# Designing a minibinder for a Mycolicibacterium cyclase

The target is a cyclase from Mycolicibacterium.

Target sequence: MVFNTQVADISRSRVVAAGQQAIWDVLADFGAISSWAPLVDHSSLLHADAQPPDQARRVQMGRITVIEKVVAIDAPTTLAYDIEGLPRIIAGLRNSWELAALPTGFTVVTLTTTVAIGPRAPQQLAERVVCRLAARQSEQLLAGLASLWEDRHAR

Starting binder sequence: MSEETEEIFELFRFLLDFLKVLADGDDFDEEEIEDIEKIYEEFSDYVDEEEKSEEFEILLEGFREVIEELKSR

Modelled complex:
Amino acid sequence: MVFNTQVADISRSRVVAAGQQAIWDVLADFGAISSWAPLVDHSSLLHADAQPPDQARRVQMGRITVIEKVVAIDAPTTLAYDIEGLPRIIAGLRNSWELAALPTGFTVVTLTTTVAIGPRAPQQLAERVVCRLAARQSEQLLAGLASLWEDRHAR
Amino acid sequence: MSEETEEIFELFRFLLDFLKVLADGDDFDEEEIEDIEKIYEEFSDYVDEEEKSEEFEILLEGFREVIEELKSR
């Protein structure tokens, strides 16, 4: 199964105290991720007039700048984008958001990061490191998103 | 510097920058720090001593500094 050693998925989920459409509206405002994700210092659409599904954003986190291009959008359920500007050894990096409404009126939000590295030994080391850090990033993104609807005194 | 060494160097630079972003204002537990240390050591071992430039040694030092800062929290 050669292709399985070249791709890894890392998923994190969180129940968010909001309806699916409200959460979707935040995620779908693609250029505004810096307004709710503390790890993102700056973000903007590459082309201010771009419409879904043709949007791409520039994202700055500390010294890192990447371009994130929408590759799948199915409102109000799925948003996925590819991340560009990575080291050459990383063949691909994709984030996919999935929303699933609960009977309670809350929403399960799942963020899956797909890492496509490669079969060479240094690429396998890279996969392990990227997976560790992507898991932590996903937790921080989900916490930032959830904080928009949480009572800060109750935490 | 071989092409493989350049790819590893680019990765290591990116990973250091990424780790700094994730560590800013957030704590890592002891097991996470140990895992990061192991990865740092394995990564350093991939590069032949003759190919460890001054710039590479600066990146290694930067990684040690972040790890030590995380331990001090």

All structures and binding outcomes described here come from computation, and none has been measured.

## The end of helix 1 and the loop

Round 1 makes the swap D26S, and predicted affinity stays about the same. In the binder's loop, Asp26 forms a salt bridge with target Arg136 and a hydrogen bond with target Gln140. Serine hydrogen-bonds to both, which suggests that a neutral polar group can stand in for the charge. The starting design remains the running best.

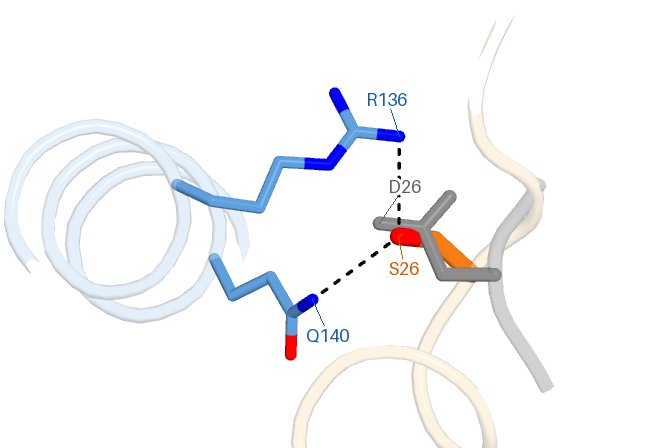
D26S beside target Arg136 and Gln140, with the old side chain in gray, the new one in orange and target residues in blue. Only one of the repeated predictions is pictured each time, with dashes for its possible hydrogen bonds; the text goes by what most predictions agree on, which may be fewer bonds.

Round 2 tries L22A+G25I, which is predicted to bind more tightly. Near the end of helix 1, alanine gives up the leucine's contacts with target Leu133, Arg136 and Gln137 but keeps the backbone hydrogen bond to Gln140. Isoleucine, replacing a glycine with no steady contact, reaches target Pro38, Leu39 and Gln140. The new nonpolar contact may outweigh the losses, which include binder Asp26's polar links, though neither swap is tested alone. Both enter the running best.

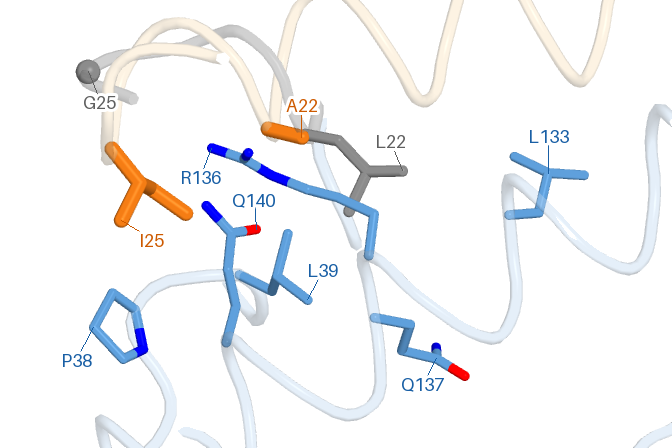
L22A+G25I with target Pro38, Leu39, Leu133, Arg136, Gln137 and Gln140.

In round 3, F18M+I25Y sharply decreases predicted affinity. Binder Phe18, in helix 1, touches target Leu39, Leu133, Arg136 and Gln137. Methionine keeps only Leu133 and adds Ile64. Tyrosine at 25 hydrogen-bonds to the backbone of target Pro38 but loses Gln140. A flexible chain may fill the phenyl ring's space poorly, although either swap could be responsible. Neither is kept.

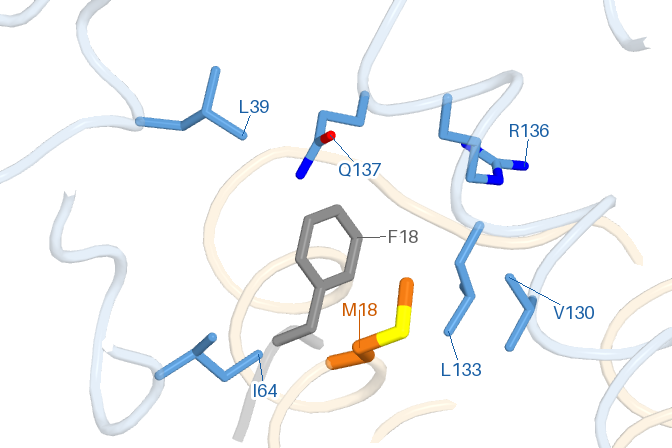
F18M among target Leu39, Ile64, Val130, Leu133, Arg136 and Gln137.

## The two helices against the target

Round 4 introduces K38W in helix 2, and the calculation disfavors it. The lysine only grazes target Arg128, whereas tryptophan lies against Arg128, Val129 and Arg132. However, binder Leu11, Phe14 and Phe18 each lose a target contact, so the bulky ring may gain its surface by disturbing helix 1. Lysine stays.

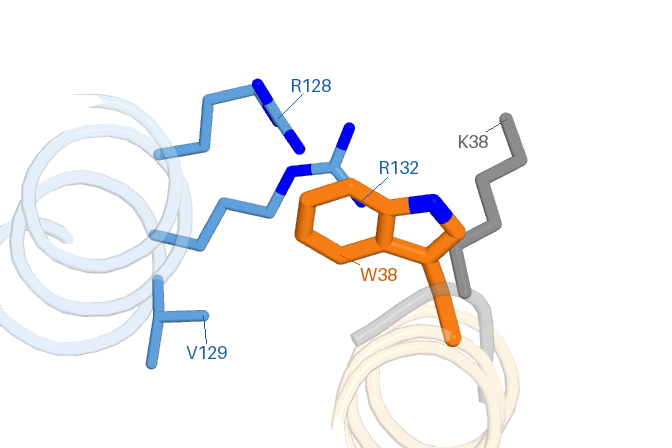
K38W next to target Arg128, Val129 and Arg132.

With A22P+E42P, round 5 is far less likely to bind, by the model. Binder Ala22 had offered a backbone hydrogen bond to target Gln140, and Glu42 a salt bridge to target Arg128. The variant cannot be placed reliably, so its contacts are unknown. Proline lacks the amide hydrogen that a helix relies on, and here it plausibly distorts one or both helices. The pair is dropped.

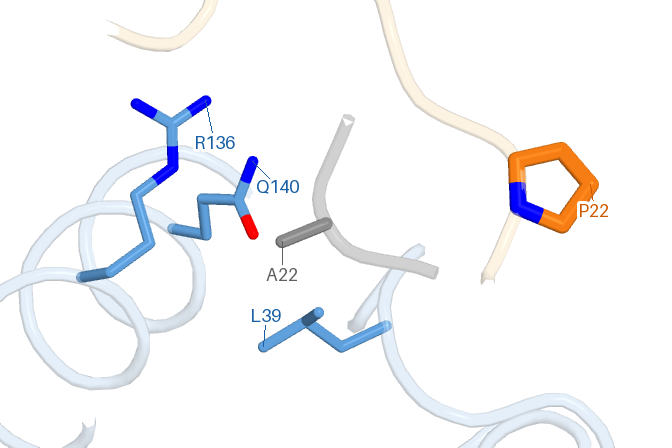
A22P, with the variant laid onto the earlier pose, near target Leu39, Arg136 and Gln140.

Round 6 combines L11Y+V21L in helix 1 and is predicted to bind much more weakly. Binder Leu11 sits among target Pro87, Ile89, Ala126 and Val129. Tyrosine exchanges Val129 for Ile90 and hydrogen-bonds to the Ala126 backbone, while leucine at 21 adds target Met61 to the valine's contact with Leu39. These gains do not explain the decline. Burying a hydroxyl may be costly, or the larger residues may displace binder Phe14 and Leu15, which both lose target Leu133. Neither swap is retained.

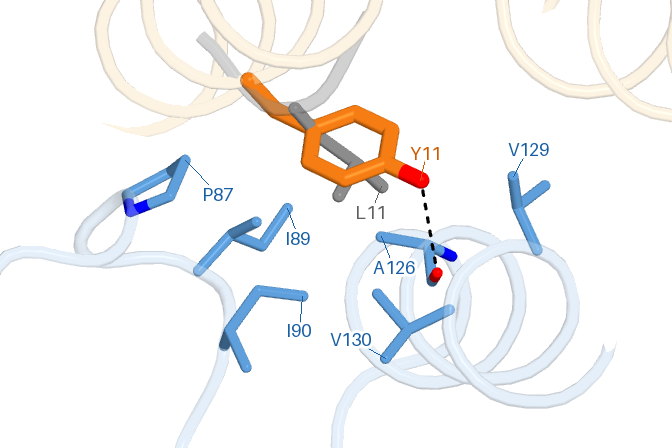
L11Y amid target Pro87, Ile89, Ile90, Ala126, Val129 and Val130.

The swaps of round 7, F18A+F28L, are predicted to impair binding severely. Alanine at 18 retains only a faint contact with target Leu133, and leucine in the loop hardly reaches target Arg136, against which Phe28 had rested. Removing both rings probably leaves this surface poorly covered. The phenylalanines stay.

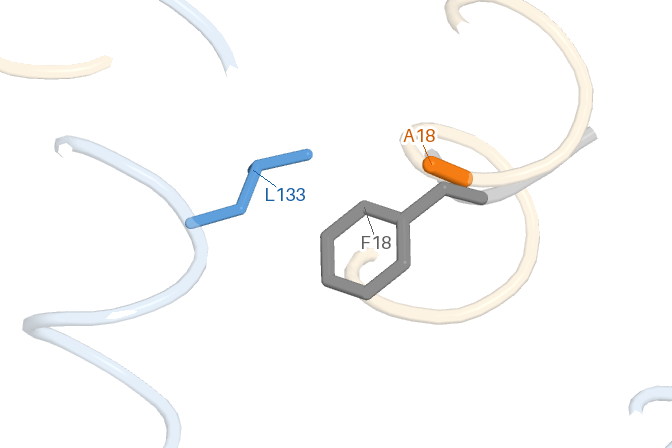
F18A near target Leu133, with the old binder laid onto the new pose.

Round 8 changes helix 2 with E32Q, and predicted affinity decreases steeply. Binder Glu32 forms salt bridges with target Arg132 and Arg136. Glutamine, similar in size but neutral, merely brushes Arg136. The pose shifts, and the binder's links to target Arg88 also suffer. Because this swap comes alone, it is good evidence that the negative charge helps position the binder, even with target Glu139 nearby. Glutamate is retained.

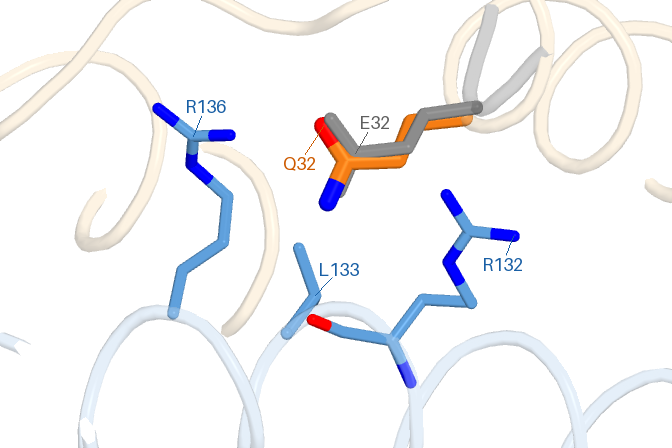
E32Q beside target Arg132, Leu133 and Arg136, with the old binder laid onto the new pose.

In round 9, the calculation strongly disfavors I25Q+E42Y. Glutamine at 25 keeps target Gln140 but loses the nonpolar Pro38 and Leu39. Tyrosine at 42 lies against target Pro122 and Leu125 but forfeits the salt bridge to Arg128. Each swap removes a well-matched interaction, so either could account for the result, and both are discarded.

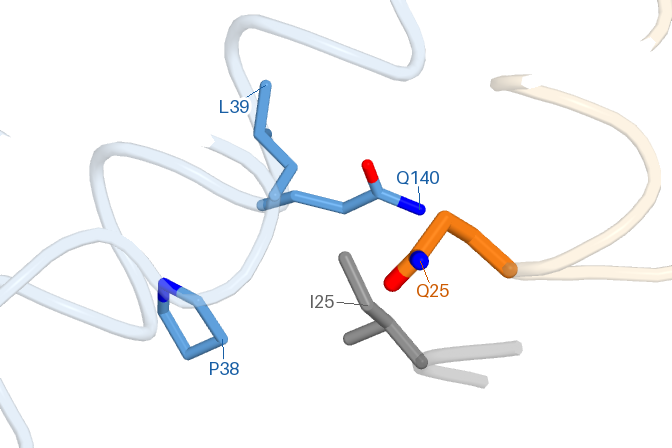
I25Q with target Pro38, Leu39 and Gln140.

## The loop and the face of helix 1

Round 10 makes the loop swap D29P, which is predicted to improve binding. The aspartate has no steady target contact, and proline only skims target Arg136, so direct contact explains little. Proline may stiffen the loop in a useful shape. Elsewhere, binder Asp35 gains a salt bridge to target Arg128, and binder Glu32 is no longer close to the like charge of target Glu139, although binder Asp27 loses its backbone hydrogen bond to Arg136. D29P joins the running best.

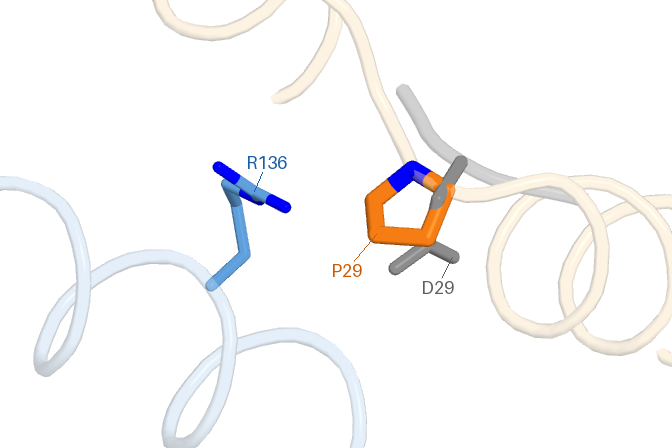
D29P near target Arg136.

Round 11, F14V+F28R, is much less likely to bind, by the model. Binder Phe14 spans target Ile64, Leu86, Pro87 and Leu133, whereas valine reaches only Pro87 and Ile90. Arginine at 28 makes little contact with target Arg136 and brings a like charge toward it. The pose shifts, perhaps through lost nonpolar bulk, repulsion or both. The running best is unchanged.

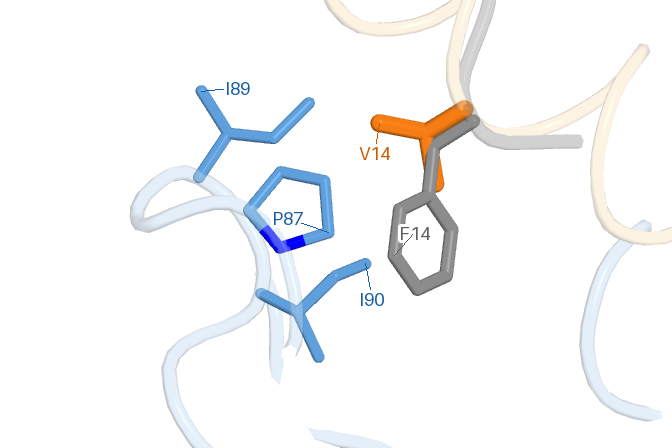
F14V with target Pro87, Ile89 and Ile90, the old binder laid onto the new pose.

For E4A+F18Y in round 12, predicted affinity decreases greatly. Alanine, early in helix 1, loses the glutamate's contact with target Ala121. Tyrosine at 18 keeps target Leu39 and Leu133, adds Ile64 and hydrogen-bonds to Gln137, but loses Arg136. Its hydroxyl may suit this largely nonpolar site poorly, though the effect cannot be separated from E4A. Both are set aside.

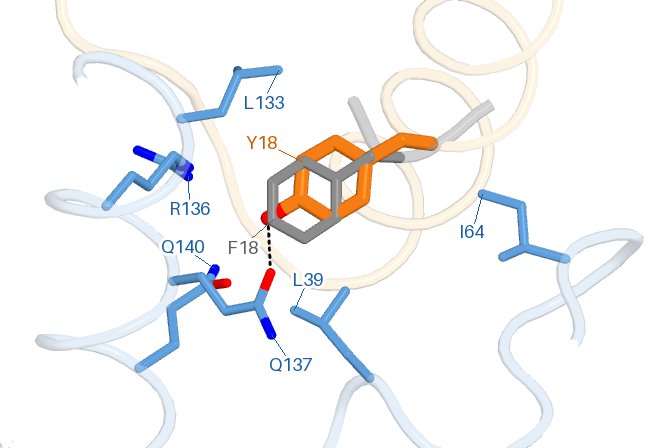
F18Y among target Leu39, Ile64, Leu133, Arg136, Gln137 and Gln140.

Round 13 tests V21Y, and the variant is predicted to bind more weakly. Binder Val21 touches only target Leu39. Tyrosine extends to Asp41, Met61 and Gly62 and hydrogen-bonds to the Leu39 backbone. Meanwhile, binder Phe14 loses target Leu133 and binder Phe18 loses target Arg136, suggesting that extra bulk at this edge unsettles the central rings. Valine stays.

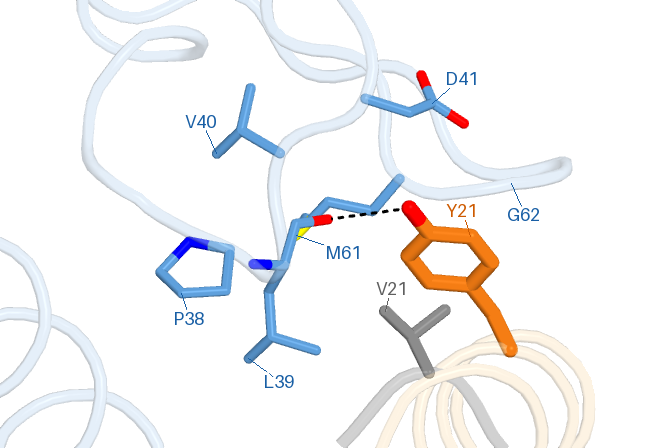
V21Y against target Pro38, Leu39, Val40, Asp41, Met61 and Gly62.

## Contacts around the target's Pro87 and Ile64 surfaces

Round 14 brings E10L+L15E to helix 1, with little change in predicted affinity. Leucine at 10 loses the glutamate's salt bridge and hydrogen bond to target Arg88, but binder Glu7 forms a salt bridge there instead, which may compensate. Glutamate at 15 touches target Val129 and Leu133, as leucine did, presumably through its methylene groups. The pair is not adopted.

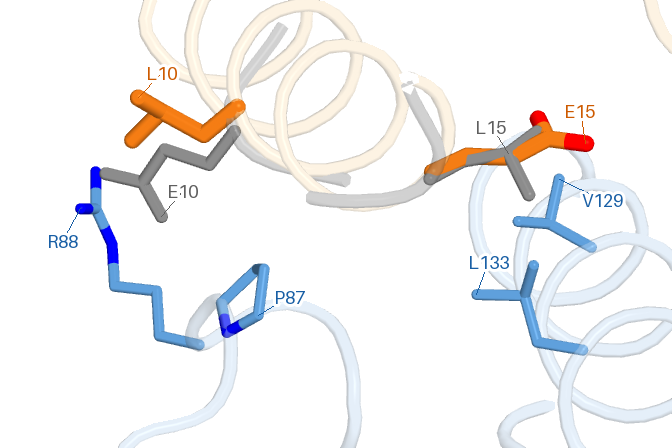
E10L+L15E with target Pro87, Arg88, Val129 and Leu133.

In round 15, E10D is neither favored nor disfavored by the calculation. The shorter aspartate loses target Arg88 and just grazes Pro87, while binder Glu3 and Glu7 form salt bridges with Arg88. Again, neighboring acids appear able to take over. Glu10 remains.

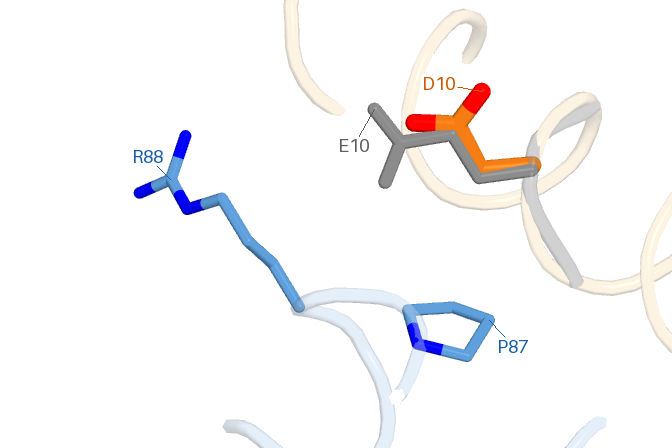
E10D beside target Pro87 and Arg88.

Round 16 pairs L11F+I39F, and predicted affinity increases. Phenylalanine at 11 keeps target Pro87, Ile89, Ile90 and Ala126 and trades Val129 for Val130. In helix 2, phenylalanine at 39 keeps target Val129 and exchanges Arg128 and Arg132 for Leu125 and Ala126. The pose shifts, with binder Phe14 gaining target Ile90 and binder Phe18 gaining target Ala134, while salt bridges to target Arg120 disappear. The rings probably fill this nonpolar surface better, though their separate contributions are unknown. Both enter the running best.

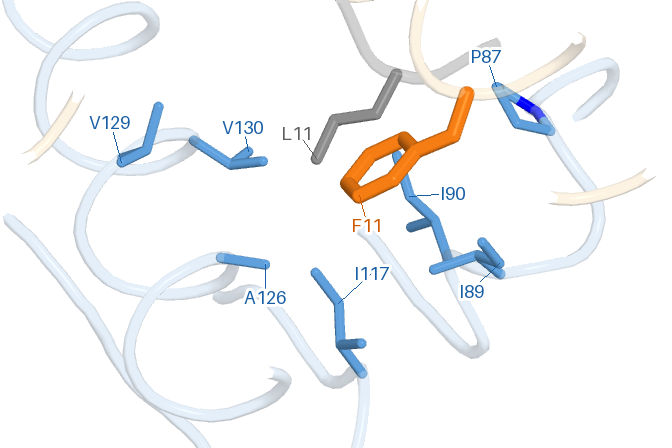
L11F amid target Pro87, Ile89, Ile90, Ile117, Ala126, Val129 and Val130.

Round 17 tries D17E+V21Y in helix 1, which is predicted to impair binding greatly. Glutamate at 17 keeps target Ile64 but loses Arg63. Tyrosine again spreads from target Leu39 over Asp41, Met61 and Gly62, now also hydrogen-bonding to Asp41. Binder Phe14 and Phe18 lose their newly gained contacts, consistent with the disturbance in round 13, although D17E may contribute. Neither swap is kept.

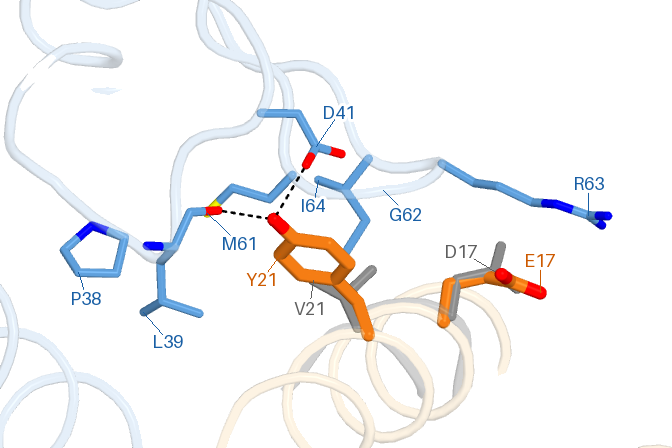
D17E+V21Y near target Leu39, Asp41, Met61, Arg63 and Ile64, with the old binder laid onto the new pose.

## The whole interface

The best design overall comes from round 16 and carries L11F+L22A+G25I+D29P+I39F. It is predicted to bind much more tightly than the starting design, with a confidently modelled interface.

Final binder sequence: MSEETEEIFEFFRFLLDFLKVAADIDDFPEEEIEDIEKFYEEFSDYVDEEEKSEEFEILLEGFREVIEELKSR

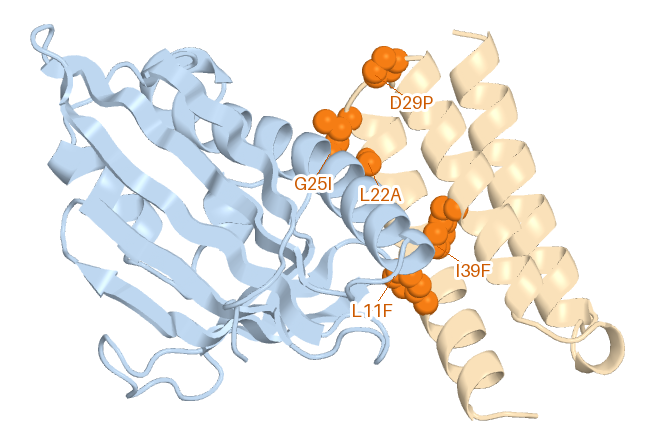
The final complex, with the target in pale blue, the binder in pale orange and side chains that differ from the start as orange spheres.

The predictions favor a core of phenylalanines at binder positions 11, 14, 18 and 39, covering the nonpolar surface that includes target Ile64, Pro87, Ile90, Ala126, Val129 and Leu133. Beside it, they favor compact Val21 and the pairing of small Ala22 with Ile25, near target Leu39 and Gln140. In the binder's loop, they favor Pro29 and keeping Phe28 against target Arg136.

The target's arginines call for acidic partners. The clearest case is binder Glu32 facing Arg136, with binder Asp35 serving Arg128 and Arg132. Binder positions 10 and 26 appear more tolerant.

The calculations argue against neutralizing binder Glu32 or adding large rings at 21 and 38. Less directly, since those swaps came in pairs, they disfavor shrinking the rings at 14, 18 and 28, using tyrosine at 11 or 18, making position 25 polar and putting proline in the helices. Extra contact at the edge is not predicted to pay when the core loses its fit.